Scientist: The target is hypoxanthine phosphoribosyltransferase: MSVTKPPLESVLISESCLQNRICELGRQIFTDYKNQELVLLGVLRGSVLFFADLARAIFKAQHENQTREVALRFEFVQLMSYHDRTQPSTVQLIHGGSDYLKQRHVLIVEDIVDTGRTLNFLCEHLQTLNPKTVKVCTLLDKPSQRQVSVPIDYTGFEISDTFVVGYGLDYAQQYRNLPYIAVLGSI

The starting design is an 89-residue minibinder: RRRLSPEERAARRRLLARHLASVAADNGLFGVSPADIDRLLAVRSGEVSASPEEQEALRRMYEDLVEVLRDSPRGRQALRLMGRFIRNR

Predicted starting complex, target first:
């Protein structure tokens, strides 16, 4: 008959916890970059909701301190693996990462980091563009899955190795717009 | 712990196949359709049988899929779901 999506097992991070933490991150980032230009560099596509809420949280922190500001520039990158049977898959940047980063402060905004390999590639690539600084903000971190050491400068939440959906993370495009993060049940 | 009917399992399999195809495409593998992956899942889980020729083609597809999916966090999670589905008959 119709497709039956797997149920959610539990709410892992409630909407209120997400928003409170994002506000905390926004205040910290505002403090660290006040009176400077900051490029928020969103990694498409799972980070979209986090990116938007984080940018608004930085503005809210700025509004509370009207004598200081952070000049935000919104940029995006898209990564893709290239598969060639004659060599190992490689991660490539198919959009973004050009001269607009030269001598600018760049904050990568990710939805989740696990092995660190994709993030490490992105950080190394961005350094070739001569930015002033490159730092990393991730909503979720799975440090138990780490294979490559990467510095993460702002972390929303550390989570265990579970399959999560919501707040930009999907299963077959389902659950992506949940205002919270949940554990996906048995498929 | 309720077991899925054959119809429910097939519906779950097709949904997983769509997810895997989407993740594979995001990781640069475009030539594998949801229907192809659905067939792969059905054969590897033992739900249907396949000729030796088809089994060899599906094996190659599986290897391509695994290689591409390991390149991102979304792909690695999808690989784990795929493994669980195949083992859970």
């Amino acid at each position: 008959m119709s497709v039956t999506k797997p149920p959610l097992e539990s709410v892992l991070i409630s909407e209120s916890c997400l928003q409170n933490r994002i506000c905390e991150l926004g205040r910290q980032i505002f403090t660290d970059y006040k009176n400077q230009e900051l490029v928020l560099l969103g990694v498409l596509r799972g980070s979209v909701l986090f990116f938007a809420d984080l940018a608004r949280a930085i503005f809210k922190a700025q509004h509370e301190n009207q004598t200081r500001e952070v000049a935000l520039r919104f940029e995006f990158v898209q990564l893709m693996s290239y598969h060639d049977r004659t060599q190992p898959s490689t991660v490539q940047l198919i959009h973004g990462g050009s001269d607009y980063l030269k001598q600018r402060h760049v904050l990568i905004v990710e939805d989740i980091v696990d092995t660190g390999r994709t993030l490490n590639f992105l950080c190394e690539h961005l350094q070739t563009l001569n930015p002033k600084t490159v730092k990393v903000c991730t909503l979720l971190d799975k440090p138990s899955q780490r294979q490559v050491s990467v510095p993460i400068d702002y972390t929303g939440f550390e989570i265990s190795d579970t399959f999560v959906v919501g707040y930009g993370l999907d299963y077959a495009q389902q659950y992506r717009n949940l205002p919270y993060i949940a554990v996906l049940g048995s498929i | 712990r309720r077991r899925l009917s054959p119809e429910e399992r097939a519906a779950r399999r097709r949904l997983l196949a769509r997810h895997l195809a989407s993740v594979a495409a995001d990781n640069g593998l475009f030539g594998v359709s949801p229907a192809d992956i659905d067939r792969l899942l059905a054969v590897r889980s033992g739900e249907v049988s396949a000729s030796p020729e088809e089994q060899e083609a599906l094996r190659r597809m599986y290897e391509d899929l695994v290689e591409v999916l390991r390149d991102s966090p979304r792909g690695r999670q999808a690989l784990r779901l795929m493994g669980r589905f195949i083992r859970n008959r």

Where does it sit?

Colleague: Mainly its first and fourth helices lie against target loops, around Ile112 to Thr115 and Phe163 to Ala172. All structures and outcomes here are model predictions, not experimental results.

Scientist: With that as the baseline, take isoleucine in place of Glu67, which touches target His83, and phenylalanine in place of Arg74, which pairs with target Asp170.

Colleague: By the model, that design is less likely to bind. Ile67 keeps its contact, while Phe74 rests on target Asp111, Ile112 and Leu169. Losing the salt bridge may matter, but binder Asp71 also loses hydrogen bonds.

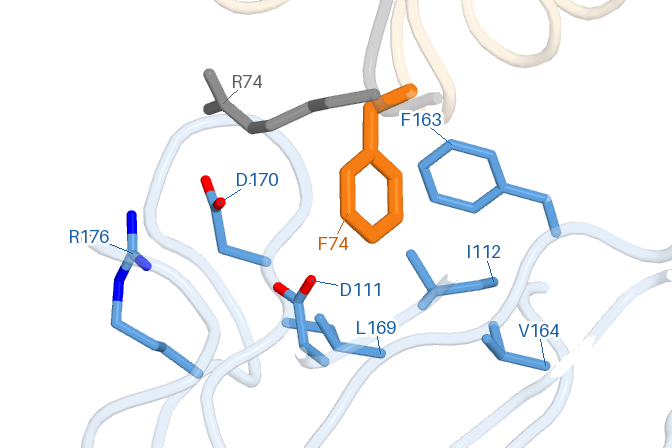
Phenylalanine (orange) in place of Arg74 (gray), with target residues including Ile112, Leu169 and Asp170 in blue. The close-ups each come from a single predicted structure, whose polar contacts are dashed; a bond that most other predictions lack is treated as absent in the text.

Scientist: What about leucine in place of Arg12, which hydrogen-bonds to target Ser186's backbone, and lysine in place of Arg76, which bonds to target Asp114 and Thr115?

Colleague: Binding is predicted to be less likely. Leu12 meets target Val3 and Ile187 but cannot supply that hydrogen bond. Lys76 keeps the Asp114 salt bridge, moving its hydrogen bond to target Gln145. Either change could be responsible.

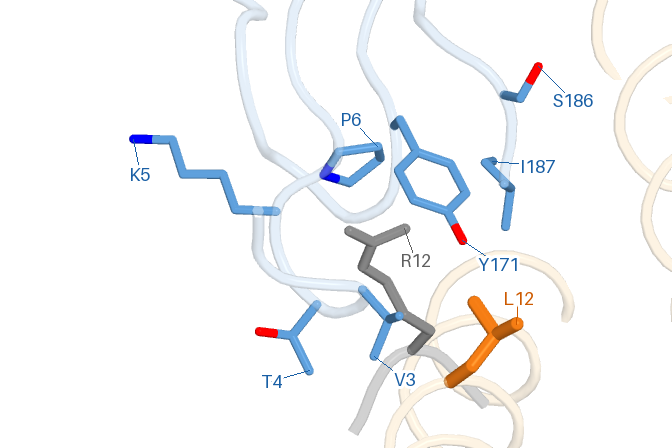
Leucine in place of Arg12, with target Val3, Ser186 and Ile187.

Scientist: Consider proline in place of Leu16, glycine in place of Ser22, phenylalanine in place of Ala25 and valine in place of Phe85. Only Leu16 has substantial contacts, with target Tyr171 and Ile187.

Colleague: The model rates this less likely to bind. Pro16 only grazes Tyr171, and the others contribute little contact. Proline and glycine both destabilize helices, so the first helix may suffer.

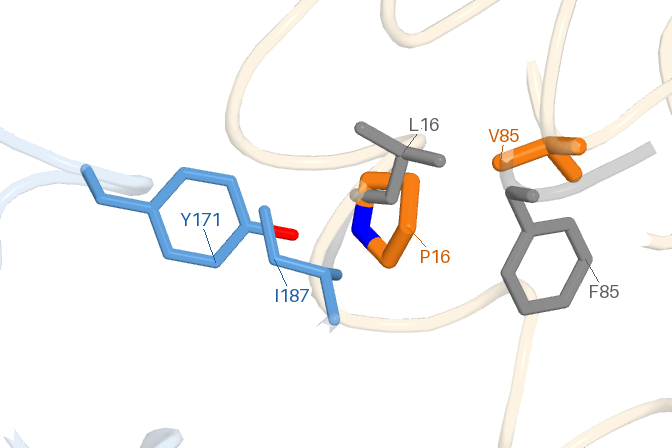
Proline in place of Leu16 and valine in place of Phe85, with target Tyr171 and Ile187.

Scientist: And asparagine in place of Arg18, which brushes target Val3, with glutamine in place of Pro73, which lies against target Ile112 and Asp114?

Colleague: The predicted chance of binding falls. Gln73 keeps those partners and Asn18 has none. Binder Asp71 and Gln77 lose hydrogen bonds, perhaps reflecting a shift around the fourth helix.

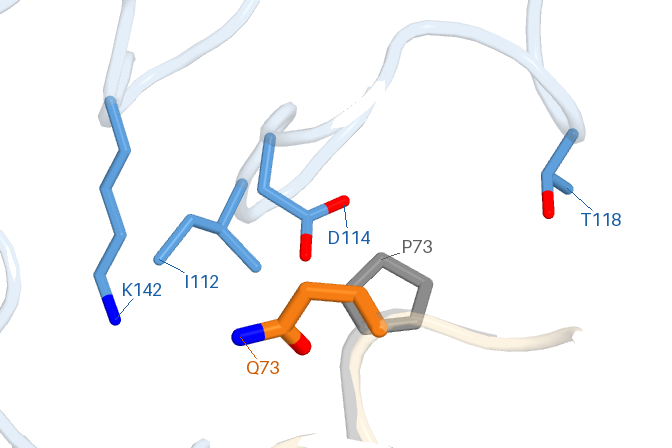
Glutamine in place of Pro73, with target Ile112 and Asp114.

Scientist: Suppose we have glutamine in place of Asn27, tryptophan in place of Phe30, glutamate in place of Arg74 and aspartate in place of Phe85. Phe30 touches target Met80, Arg74 has its salt bridge, and the others are marginal.

Colleague: It comes out less likely to bind in the model. Gln27 hydrogen-bonds to target Ser81 and Trp30 stays on Met80, but Glu74 puts negative charge beside target Asp111. Together with the Phe74 design, this suggests an acidic pocket that prefers arginine, though neither isolates the change.

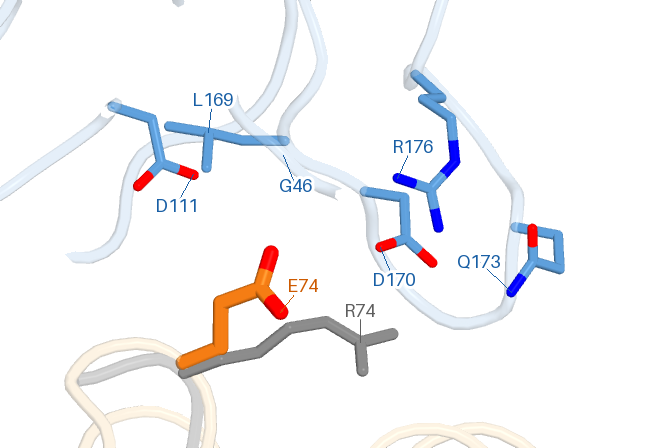
Glutamate in place of Arg74, with target Asp111 and Asp170.

Scientist: How about serine in place of Asp26, which pairs with target Arg45, and histidine in place of Asp71, which hydrogen-bonds to target Ser81 and Thr118?

Colleague: The model sees little difference. Ser26 gives up the salt bridge, and His71 loses the Ser81 hydrogen bond but keeps the one its backbone makes to Thr118. The lost bonds seem dispensable.

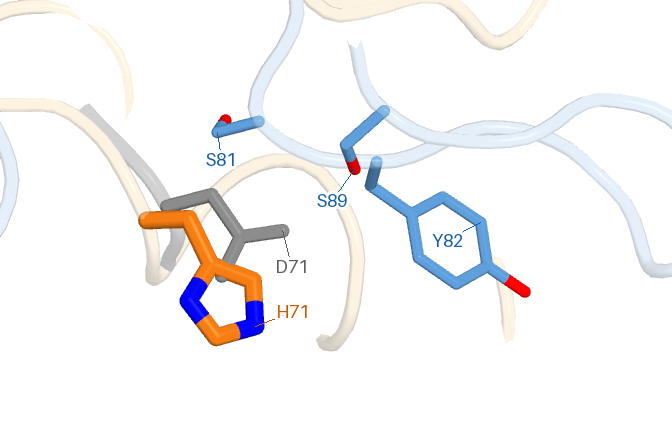
Histidine in place of Asp71, with target Ser81, Tyr82 and Ser89.

Scientist: Just glutamine in place of Ser22, which skims target Gln173?

Colleague: That is about as likely to bind, by the model. The longer side chain still hardly reaches Gln173, so it probably adds little.

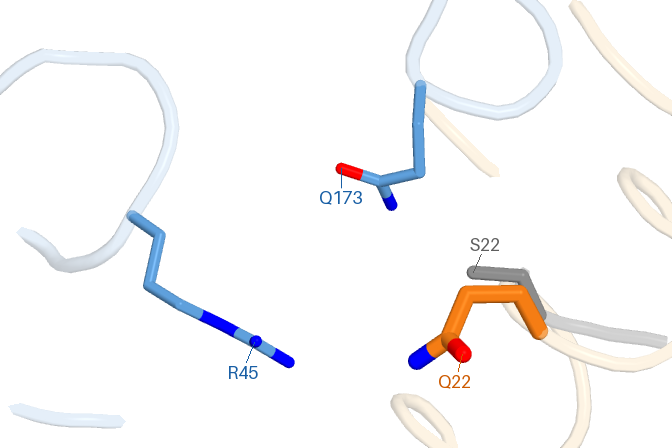
Glutamine in place of Ser22, with target Arg45 and Gln173.

Scientist: Take glutamate in place of His19 and valine in place of Leu81. Both original residues press on target Tyr171. His19 also hydrogen-bonds to target Ala172's backbone, and Leu81 touches target Phe163 and Ile187.

Colleague: This is far less likely to bind, and the model cannot place it reliably, so there are no new contacts to read. A charge and a shorter side chain plausibly spoil a shared hydrophobic patch, but their effects cannot be separated.

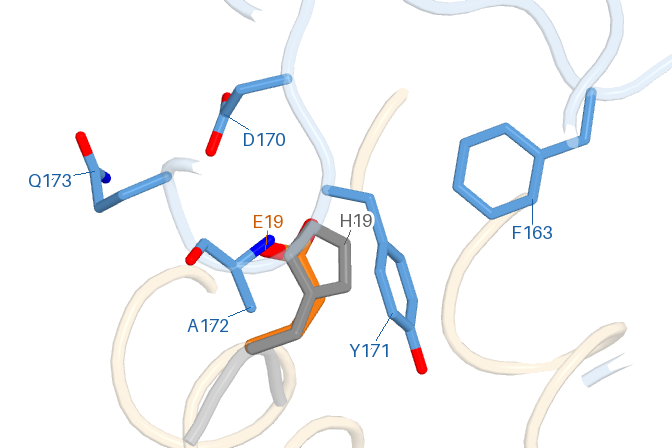
Glutamate in place of His19, with target Tyr171 and Ala172.

Scientist: What of arginine in place of Glu67, beside target His83?

Colleague: Predicted binding stays about level. Arg67 hydrogen-bonds to the backbone of target Tyr82 and His83, but nears the positive target Arg85, and neighbouring contacts disappear. Gains and losses may cancel.

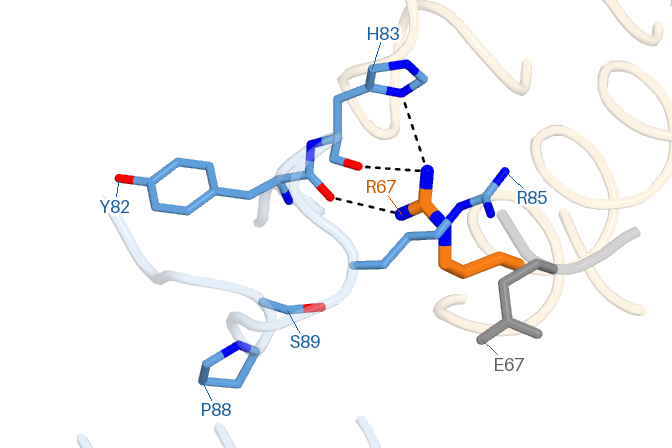
Arginine in place of Glu67, with target Tyr82, His83 and Arg85.

Scientist: Now phenylalanine in place of Leu15, aspartate in place of Ser22, arginine in place of Glu67 and alanine in place of Val68. Leu15 touches target Val3, Lys5, Tyr171 and Ala172, Ser22 is marginal, and the others touch His83.

Colleague: The model finds it roughly as likely to bind. Phe15 also reaches target Thr4 and Gln174, and Arg67 and Ala68 move onto Tyr82. Asp22 hydrogen-bonds to Gln173 but sits near target Asp170, where repulsion may offset gains.

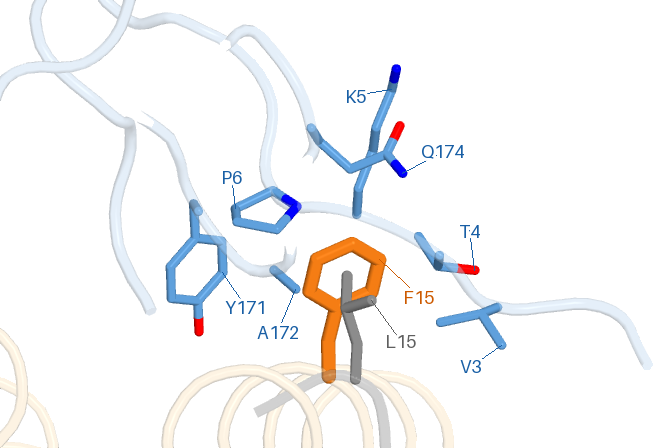
Phenylalanine in place of Leu15, with target Thr4, Tyr171 and Gln174.

Scientist: And glutamate in place of Leu15, serine in place of Gly28, histidine in place of Asp71 and threonine in place of Pro73? Gly28 grazes target Met80 and Ser81, and the others have the contacts already described.

Colleague: No clear change is predicted. Glu15 retains only Tyr171 and His71 loosens, while Ser28 meets target Tyr82 and Thr73 hydrogen-bonds to Asp114. Position 15 appears tolerant, unless those gains mask a cost.

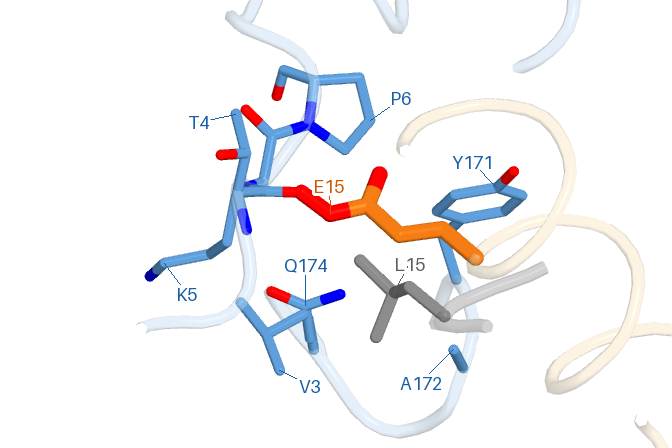
Glutamate in place of Leu15, with target Lys5, Tyr171 and Ala172.

Scientist: Consider serine in place of Gln77, which hydrogen-bonds to target Lys142 and touches target Phe163.

Colleague: By the model, it is more likely to bind, and it becomes the baseline. Ser77 keeps Phe163 without the hydrogen bond, and binder Arg80 no longer sits near the like-charged Lys142. A smaller residue may let the helix seat better.

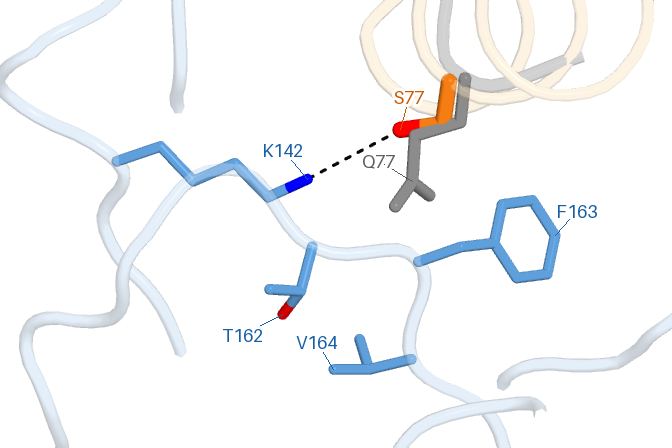
Serine in place of Gln77, with target Lys142 and Phe163.

Scientist: On that baseline, take phenylalanine in place of Leu15, glutamate in place of Asp26, serine in place of Ala78 and lysine in place of Arg84. Leu15 and Asp26 have their earlier partners, while Ala78 and Arg84 just brush target Phe163 and Ser186 respectively.

Colleague: The modelled prospects hardly move. Phe15 again spreads out, Glu26 pairs with target Arg176 as well as Arg45, and the others add nothing. Extra contacts at these positions apparently bring little.

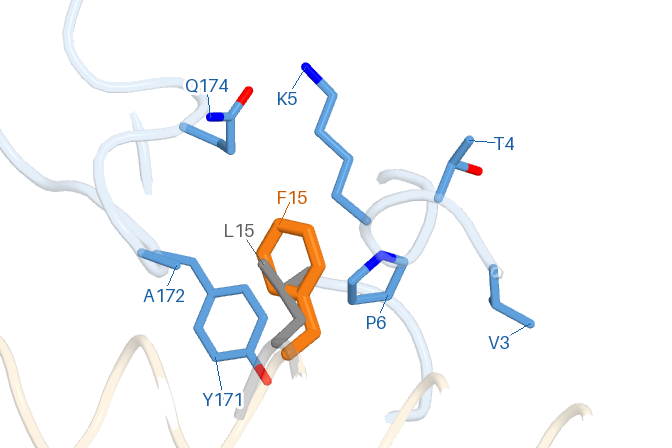
Phenylalanine in place of Leu15, with target Lys5, Tyr171 and Gln174.

Scientist: What about serine in place of Arg1, which has no lasting contact, and leucine in place of Glu67, now only grazing target His83?

Colleague: The model makes binding more likely, so both carry forward. Ser1 stays clear of the target and Leu67 merely skims His83 and Arg85. The contacts do not explain the gain.

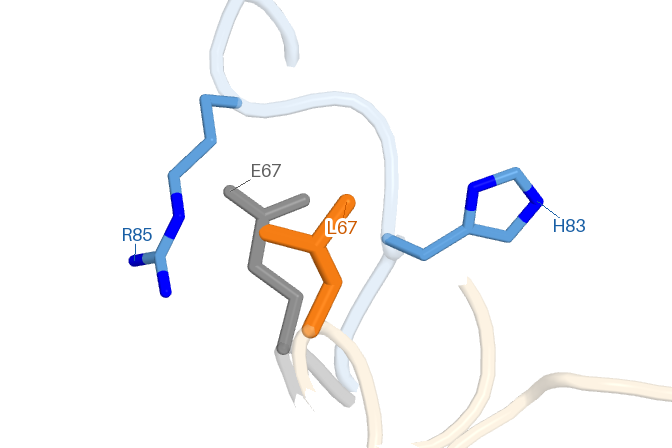
Leucine in place of Glu67, with target His83 and Arg85.

Scientist: Then lysine in place of Val23, asparagine in place of Asp38, alanine in place of Val68 and tyrosine in place of Phe85? Val23 and Asp38 have no partner, Val68 brushes target Ser81 and His83, and Phe85 brushes target Ile187.

Colleague: This design is more likely to bind, by the model, and becomes the baseline. Lys23 forms a salt bridge with target Asp170, despite target Arg176 nearby, while the others make little or no contact. That bridge is a plausible cause, though not isolated.

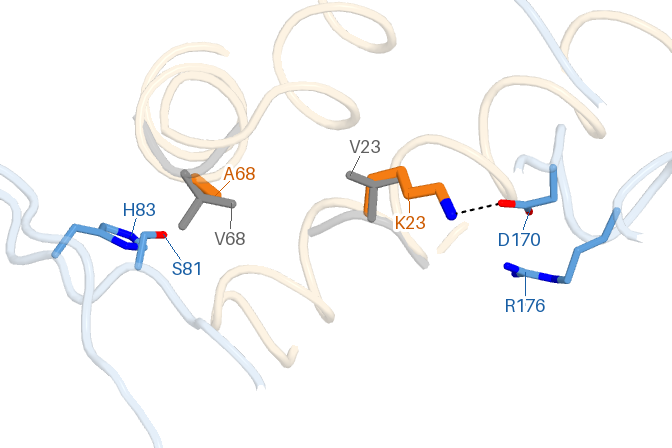
Alanine in place of Val68 and lysine in place of Val23, with target Ser81, His83, Asp170 and Arg176.

Scientist: Which design is best overall?

Colleague: That one, carrying Ser1, Lys23, Asn38, Leu67, Ala68, Ser77 and Tyr85. It is predicted to be far more likely to bind than the start, with a confidently modelled interface: SRRLSPEERAARRRLLARHLASKAADNGLFGVSPADINRLLAVRSGEVSASPEEQEALRRMYEDLVLALRDSPRGRSALRLMGRYIRNR

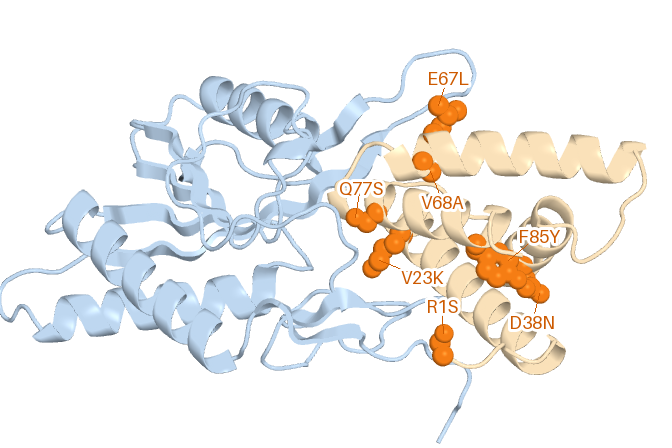
The final complex, with the target pale blue, the binder pale orange and changed side chains as orange spheres.

Scientist: So what does this target want?

Colleague: The predictions favor binder Leu16, His19 and Leu81 covering target Tyr171, with Leu81 also on Phe163 and a small serine at 77 beside it. They favor positive side chains by the target's acidic loops: Lys23 and Arg74 near Asp170, and Arg76 at Asp114. Arg12 is worth keeping for its hydrogen bonds to the target backbone, while binder positions 15, 22, 26 and 71 seem tolerant.

They disfavor proline at 16, an acidic or aromatic residue at 74 and, above all, glutamate at 19 together with valine at 81. Most of this comes from combined changes, so only Ser77 has a predicted benefit shown on its own.